Mutating a minibinder against holo-[acyl-carrier-protein] synthase

The binder covers a mostly helical surface of holo-[acyl-carrier-protein] synthase, from the Terrabacteria group, where aliphatic and aromatic side chains lie among arginines and a glutamate. Nothing here is measured: every structure and every effect on binding is predicted.

The target, possibly one domain of the full protein: MNIQKKAETIAALQGREIPVIIGIGTDIVDNKRLYNILERVGERFLSRVYTPREIELCTNSKGLKAQSLAARFAGKEAVAKALGTGIGPVGWKEIEIVADASGAPTVKLTGKALEQARRQGICQTKISLSHTEEYSVAFVLLTG

The starting binder, 63 residues long: MTREERIEKLFRESLEFVREVRRAFGNRFSDEEALDFFLSEYPDTPEVREVFYRALEYLRENQ

Predicted structure:
Amino acid sequence: MNIQKKAETIAALQGREIPVIIGIGTDIVDNKRLYNILERVGERFLSRVYTPREIELCTNSKGLKAQSLAARFAGKEAVAKALGTGIGPVGWKEIEIVADASGAPTVKLTGKALEQARRQGICQTKISLSHTEEYSVAFVLLTG
Amino acid sequence: MTREERIEKLFRESLEFVREVRRAFGNRFSDEEALDFFLSEYPDTPEVREVFYRALEYLRENQ
Repeated sequence: MNIQKKAETIAALQGREIPVIIGIGTDIVDNKRLYNILERVGERFLSRVYTPREIELCTNSKGLKAQSLAARFAGKEAVAKALGTGIGPVGWKEIEIVADASGAPTVKLTGKALEQARRQGICQTKISLSHTEEYSVAFVLLTG
Repeated sequence: MTREERIEKLFRESLEFVREVRRAFGNRFSDEEALDFFLSEYPDTPEVREVFYRALEYLRENQ
């Protein structure tokens, strides 16, 4: 297939709707470092970083689910990186990581994070969370 | 333990905590915020307030 014909084939396929990737972010959290902080401090750290809904989702009859909090911490960082701001210009709680009916993580943006996303034409946030005993990882795609 | 010994112990512990927050999170939290996280676990007494301001002053002078 010559280069001209290949280009024509590609253009025909572009008639399919393909989401535009606007931003990518990833973050890795050392679980032990976060666990040490969570163990030593109480509600003020939690309320600074997590929404009440996230705290509720990450709490069971045995207490805080530290692994779930670490994964969400990595998720918030990854979203902020994908937005191009990092945490600071957008706040921790403006990036809320909850779950859909299947239990899959989903992202809700508010405040300055939402304003930044709208300014960039972002319509959807895709997130994947994974972990080992030692690390939690988040991967984020922002699409428009 | 004397009042001064309690203050000195809590002061050292608060500085260790600030360094741990820096290591874990970099500059995402200020030293003042890190002190607030740690010392909010203690009763709001003149003793704890003295530790807070002493630690904050120390951190500012040694940065």

Each design mutates the baseline, the best binder so far, and its mutations carry forward only if it becomes the new baseline.

1. Phe25, in the binder's first helix, rests against the target's Leu34, Ile37, Phe45 and Phe73. Would Phe25 to Leu make a stronger or a weaker candidate for binding? Weaker, the prediction suggests. The variant has no reliable placement on the target, so its contacts cannot tell us why.

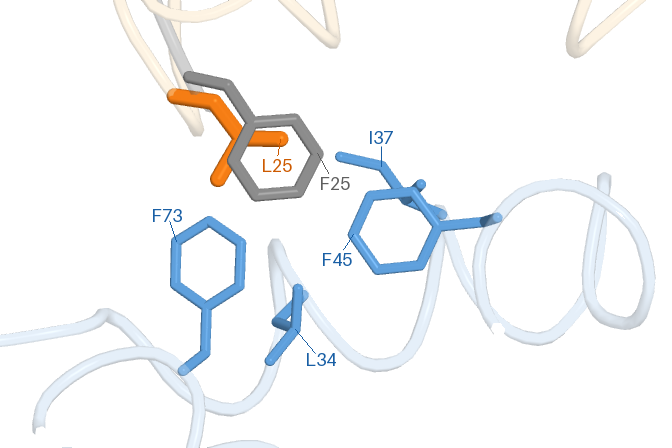
Phe25 to Leu, with the old side chain in gray, the new one in orange, and the target's Leu34, Ile37, Phe45 and Phe73 in blue. Here and below, any dashes link polar atoms that lie close in one sampled model; the text follows the consensus of the predictions, so the two can differ.

2. Arg28, in the loop after that helix, touches the target's Trp92 and forms a salt bridge with its Glu77. What is your estimate: does Arg28 to Ser strengthen, weaken or preserve binding? It strengthens predicted binding, and Ser28 enters the baseline. Serine hydrogen-bonds to Glu77 and still touches Trp92, so a short polar side chain may satisfy both with less crowding.

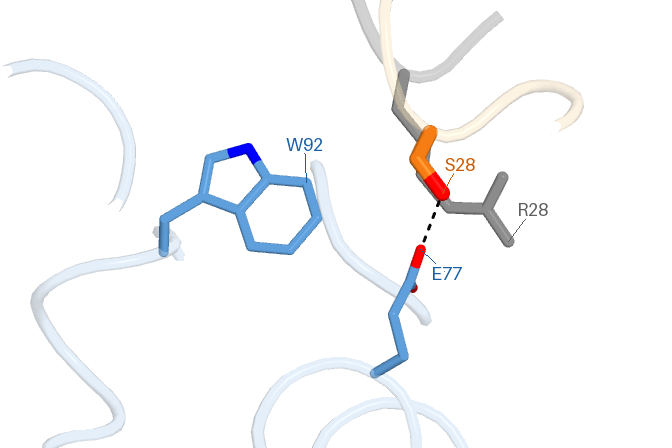
Arg28 to Ser beside the target's Glu77 and Trp92.

3. The binder's Arg23 has a backbone hydrogen bond with the target's Arg33, while Phe37, in the binder's second helix, lies against the target's Val41, Arg44, Phe45 and Arg48. Would Arg23 to Leu with Phe37 to Tyr disrupt binding? Yes, predicted binding is severely disrupted. No dependable complex emerges, and the damage cannot be divided between the mutations.

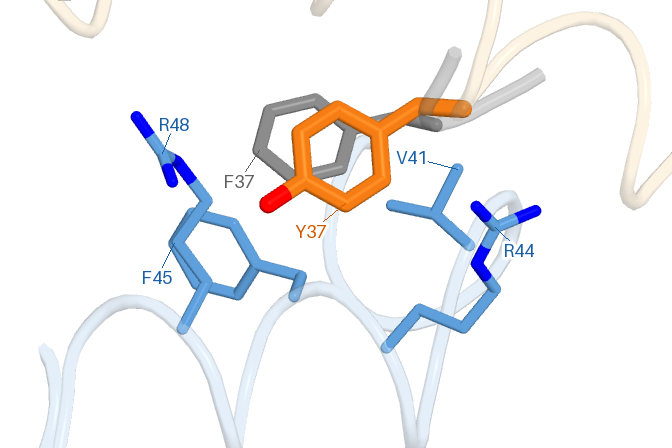
Phe37 to Tyr among the target's Val41, Arg44, Phe45 and Arg48.

4. Ala34, in the binder's second helix, has no consistent contact with the target. Would Ala34 to Leu give a stronger or a weaker candidate? Stronger, as modelled, and Leu34 joins the baseline. Leucine makes no lasting contact either, but other contacts shift, and the binder's Ser40 now meets the target's Val41. The benefit may come indirectly, through packing within the binder.

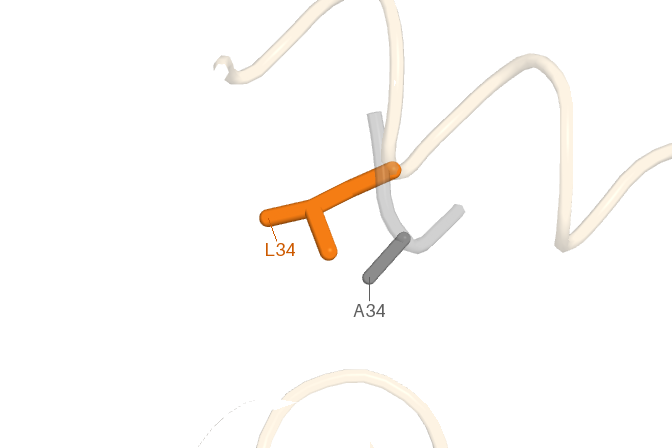
Ala34 to Leu, with no target residue near enough to be shown.

5. Phe17, in the binder's first helix, leans on the target's Arg40 and Val41. Do you expect Phe17 to Leu to strengthen, weaken or preserve binding? It weakens binding, by the computed estimate. Leucine keeps Arg40 but loses Val41, which suggests that the phenyl ring is better shaped to span the two.

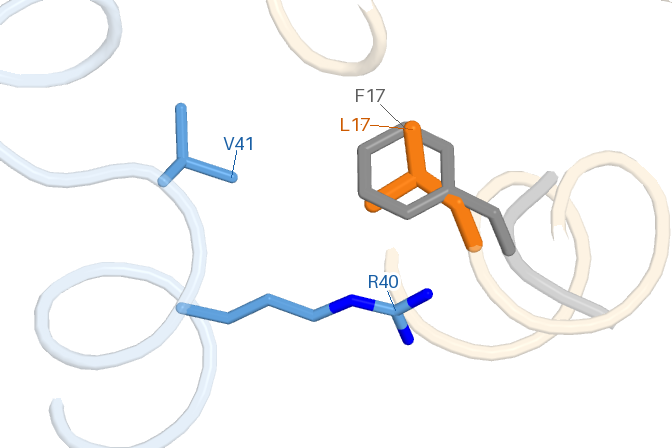
Phe17 to Leu next to the target's Arg40 and Val41.

6. The binder's Ser28 hydrogen-bonds to the target's Glu77 and touches its Trp92. Would the reversal, Ser28 to Arg, disrupt binding? Yes, the predicted loss is large. Arginine lies against both residues and forms salt bridges with the target's Asp27 and Glu77. Confining a long side chain and stripping water from its charge may cost more than those bridges return.

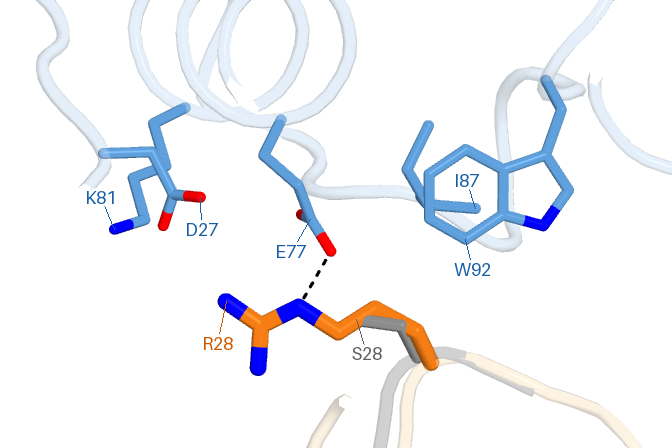
Ser28 to Arg with the target's Asp27, Glu77, Lys81, Ile87 and Trp92.

7. Ser40, in the binder's second helix, touches the target's Val41, while Tyr53, in the binder's third, has no regular partner on the target. Would Ser40 to Ala with Tyr53 to Phe bind more strongly or more weakly? More strongly, by prediction, and both enter the baseline. Ala40 keeps the Val41 contact, and Phe53 stays out of the interface. A methyl group plausibly suits valine better than a hydroxyl does, but either mutation could be responsible.

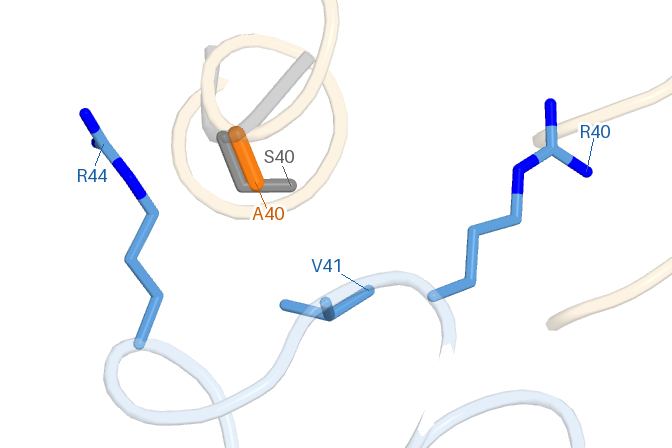
Ser40 to Ala near the target's Arg40, Val41 and Arg44.

8. The binder's Phe17 still spans the target's Arg40 and Val41. What is your best guess for Phe17 to Tyr: is binding strengthened, weakened or preserved? Greatly weakened, by this prediction. Tyrosine holds only Arg40, and the binder's Phe25 loses the target's Phe45. The added hydroxyl may fit poorly and nudge the helix out of position.

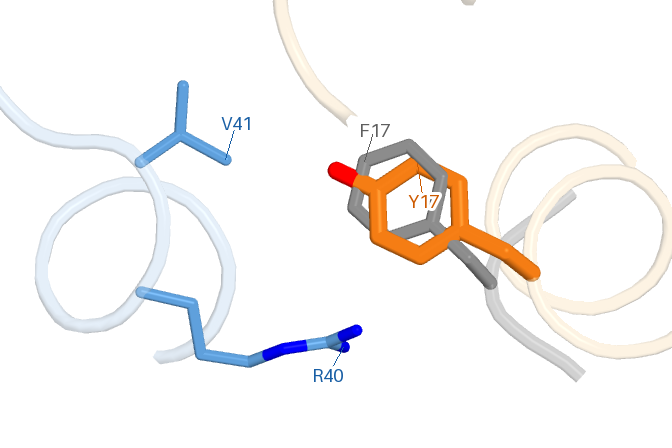
Phe17 to Tyr beside the target's Arg40 and Val41.

9. The binder's Phe25 sits among the target's Leu34, Ile37, Phe45 and Phe73. Would Phe25 to Asp disrupt binding? Yes, modelled binding suffers badly, and the binder finds no convincing position. The likely reason is that these hydrophobic residues offer a carboxylate nothing to replace its water.

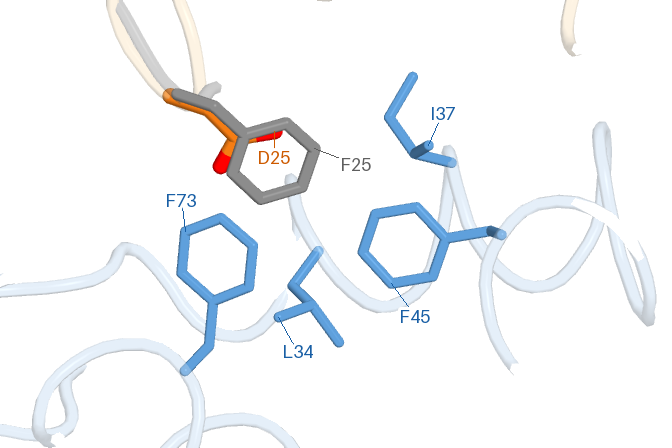
Phe25 to Asp, laid onto the baseline's pose, with the target's Leu34, Ile37, Phe45 and Phe73.

10. The binder's Ala40 rests on the target's Val41. Would Ala40 to Gly be a stronger or a weaker candidate? Weaker, it seems from the prediction. Glycine loses Val41 and only grazes the target's Arg44. Removing the methyl group probably sacrifices packing, and glycine may also loosen the helix.

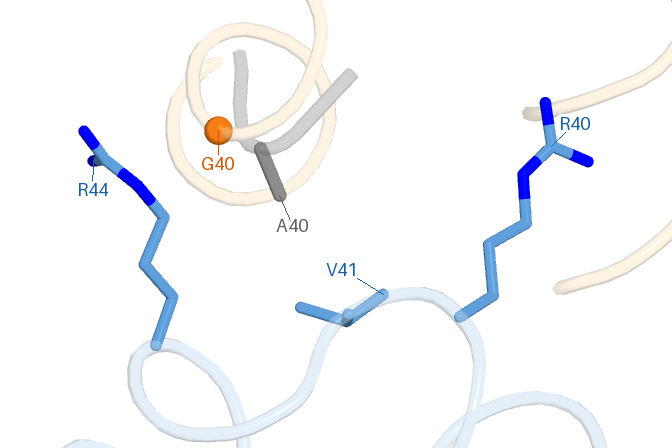
Ala40 to Gly near the target's Arg40, Val41 and Arg44.

11. In the binder's first helix, Val21 just brushes the target's Ile37, and Ala24 meets the target's Arg33. Would you estimate that Val21 to Phe with Ala24 to Gln strengthens, weakens or preserves binding? The pair sharply weakens computed binding. Phe21 settles against Ile37 and Gln24 keeps Arg33, but the binder's Phe17 and Glu20 lose the target's Val41 and Ile37, respectively. Extra bulk at either position may lift its neighbours away.

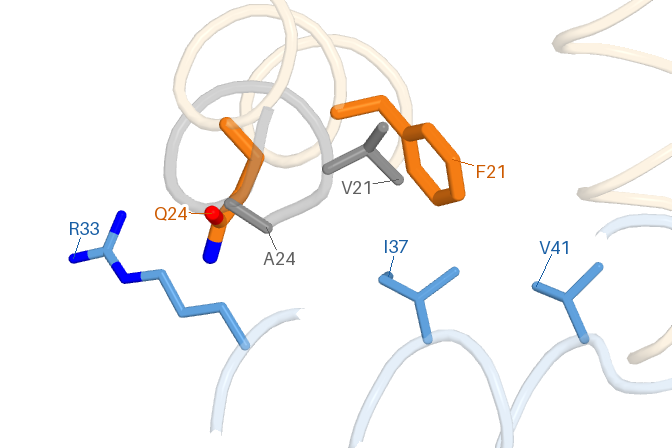
Val21 to Phe and Ala24 to Gln with the target's Arg33, Ile37 and Val41.

12. The binder's Arg23 lies against the target's Arg33, with a backbone hydrogen bond, despite their like charges. Phe29, in the binder's loop, contacts the target's Phe45, Val49, Phe73 and Trp92. Would Arg23 to Ser with Phe29 to Ile disrupt binding? Yes, heavily, according to the prediction. No trustworthy complex results. Losing a ring from this aromatic cluster is a plausible cause, though neither mutation is tested alone.

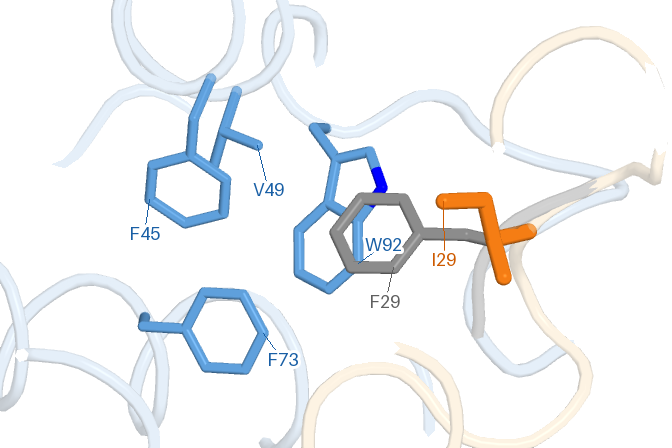
Phe29 to Ile among the target's Phe45, Val49, Phe73 and Trp92.

13. The binder's Phe17 covers the target's Arg40 and Val41, and the binder's Phe37 covers the target's Val41, Arg44, Phe45 and Arg48. Would Phe17 to Ser with Phe37 to Ile make a stronger or a weaker candidate? Far weaker, as computed. The binder cannot be placed with any certainty, perhaps because both rings around Val41 disappear at once.

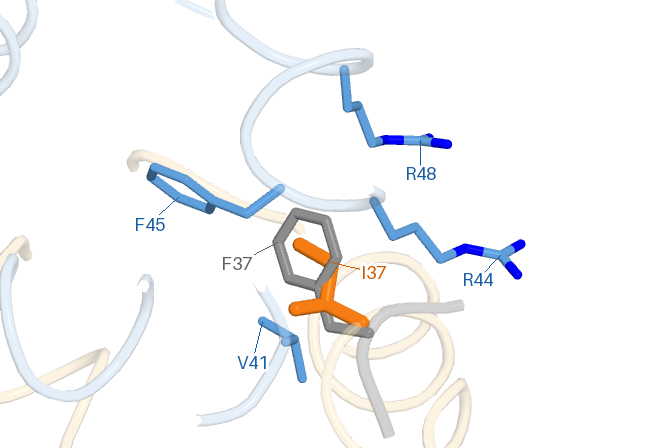
Phe37 to Ile with the target's Val41, Arg44, Phe45 and Arg48.

14. The binder's Phe25 still contacts the target's Leu34, Ile37, Phe45 and Phe73. On the present baseline, does Phe25 to Leu strengthen, weaken or preserve binding? It strengthens predicted binding, and Leu25 joins the baseline. Leucine keeps the same partners, and the binder's Ser28 now also reaches the target's Ile87. This mutation fares worse in design 1, so the changes adopted since then presumably let the smaller side chain settle in.

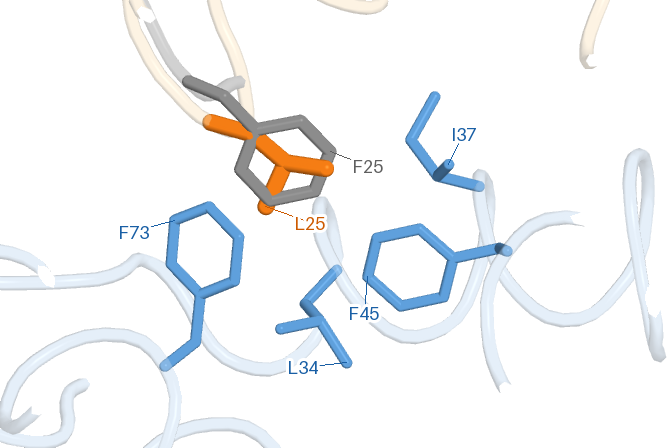
Phe25 to Leu against the target's Leu34, Ile37, Phe45 and Phe73.

15. The binder's Phe37 lies among the target's Val41, Arg44, Phe45 and Arg48. Would Phe37 to Tyr, on its own, disrupt binding? Yes, modelled binding declines. Tyrosine keeps the same partners, so the contacts do not explain the loss. One possibility is that its hydroxyl is costly to bury.

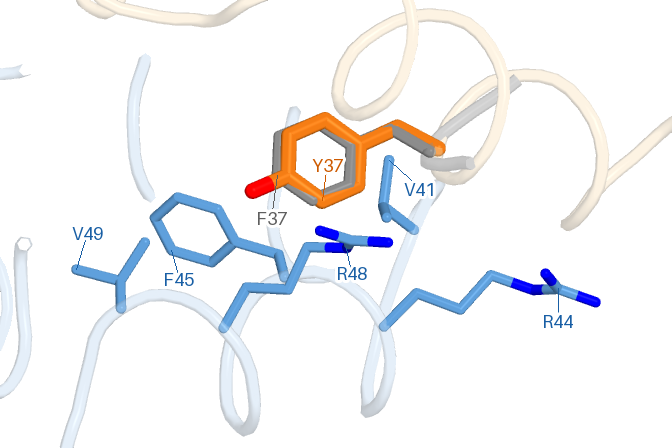
Phe37 to Tyr with the target's Val41, Arg44, Phe45, Arg48 and Val49.

16. In the binder's loop, Ser28 engages the target's Glu77, Ile87 and Trp92, and Phe29 the target's Phe45, Val49, Phe73 and Trp92. Would Ser28 to Asn with Phe29 to Ile be a stronger or a weaker candidate? Much weaker, by prediction, with no credible bound arrangement. Ile29 also appears in design 12, which casts suspicion on it, but asparagine could equally be too large for position 28.

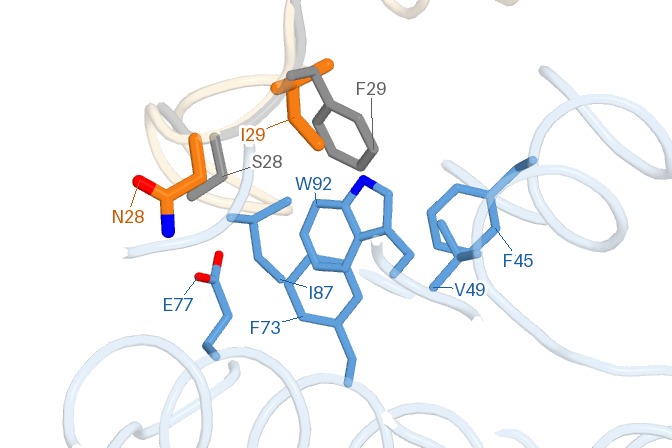
Ser28 to Asn and Phe29 to Ile, laid onto the baseline's pose, with the target's Phe45, Val49, Phe73, Glu77, Ile87 and Trp92.

17. The binder's Ala40 touches the target's Val41. What is your estimate for Ala40 to Asp: is binding strengthened, weakened or preserved? Greatly weakened, in the computed result. Aspartate forms a salt bridge with the target's Arg44 but remains against Val41. Holding a charge beside that nonpolar side chain probably outweighs the new bridge.

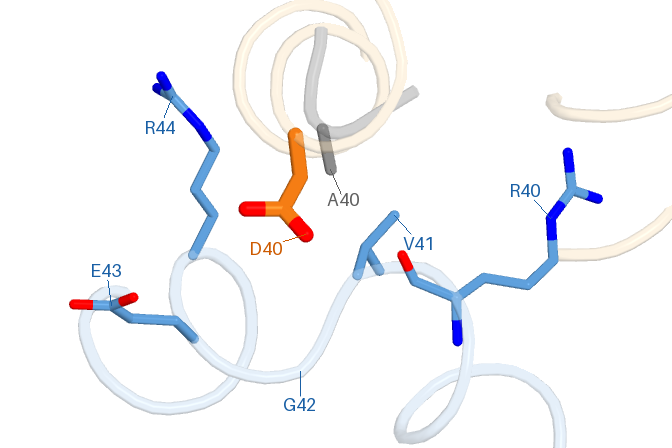
Ala40 to Asp beside the target's stretch from Arg40 to Arg44.

18. The binder's Leu25 nestles among the target's Leu34, Ile37, Phe45 and Phe73, while Glu33, in the binder's second helix, rests on the target's Arg48. Would Leu25 to Gly with Glu33 to Trp disrupt binding? Yes, predicted binding falls steeply, and no reliable placement remains. Glycine would leave the hydrophobic patch uncovered and tryptophan might crowd Arg48, but their effects cannot be separated.

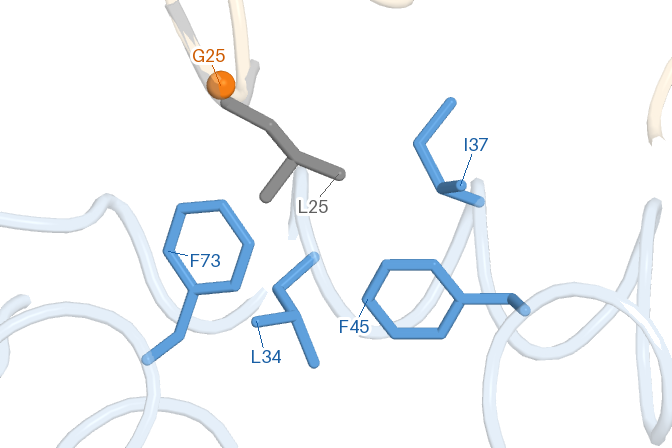
Leu25 to Gly, laid onto the baseline's pose, with the target's Leu34, Ile37, Phe45 and Phe73.

The best binder overall is design 14, predicted to be far better than the start. It carries Phe25 to Leu, Arg28 to Ser, Ala34 to Leu, Ser40 to Ala and Tyr53 to Phe.

Its sequence: MTREERIEKLFRESLEFVREVRRALGNSFSDEELLDFFLAEYPDTPEVREVFFRALEYLRENQ

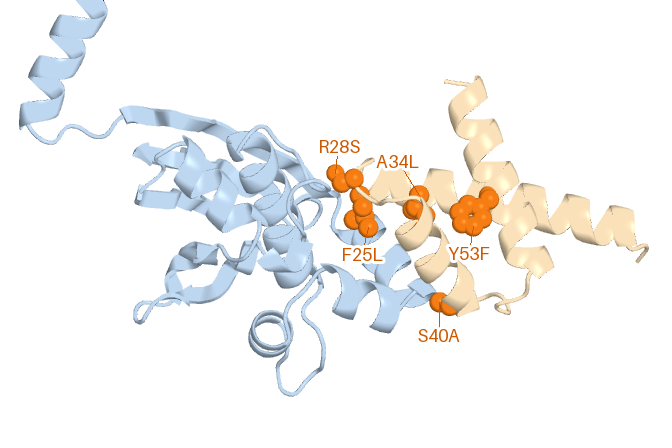
The whole final complex, with the target in pale blue, the binder in pale orange, and side chains that differ from the start as orange spheres.

Against this target, the predictions favor a hydrophobic centre formed by binder positions 17, 25, 29 and 37. Phenylalanine is preferred at 17 and 37, around the target's Val41, where even tyrosine does worse. Position 25 calls for a sizeable nonpolar side chain, with leucine ahead of phenylalanine once the other adopted mutations are present. Phe29 seems worth keeping against the target's aromatic cluster, although it is never changed alone.

Around that centre, the predictions favor a small hydrogen-bonding serine at binder position 28, facing the target's Glu77, and alanine at 40, facing the target's Val41. Leucine at binder position 34 helps without a steady contact of its own. They disfavor aspartate at 25 or 40, glycine at 40, arginine at 28, and enlarging 21 and 24 together. On this surface, a well-fitted side chain appears to count for more than an added salt bridge.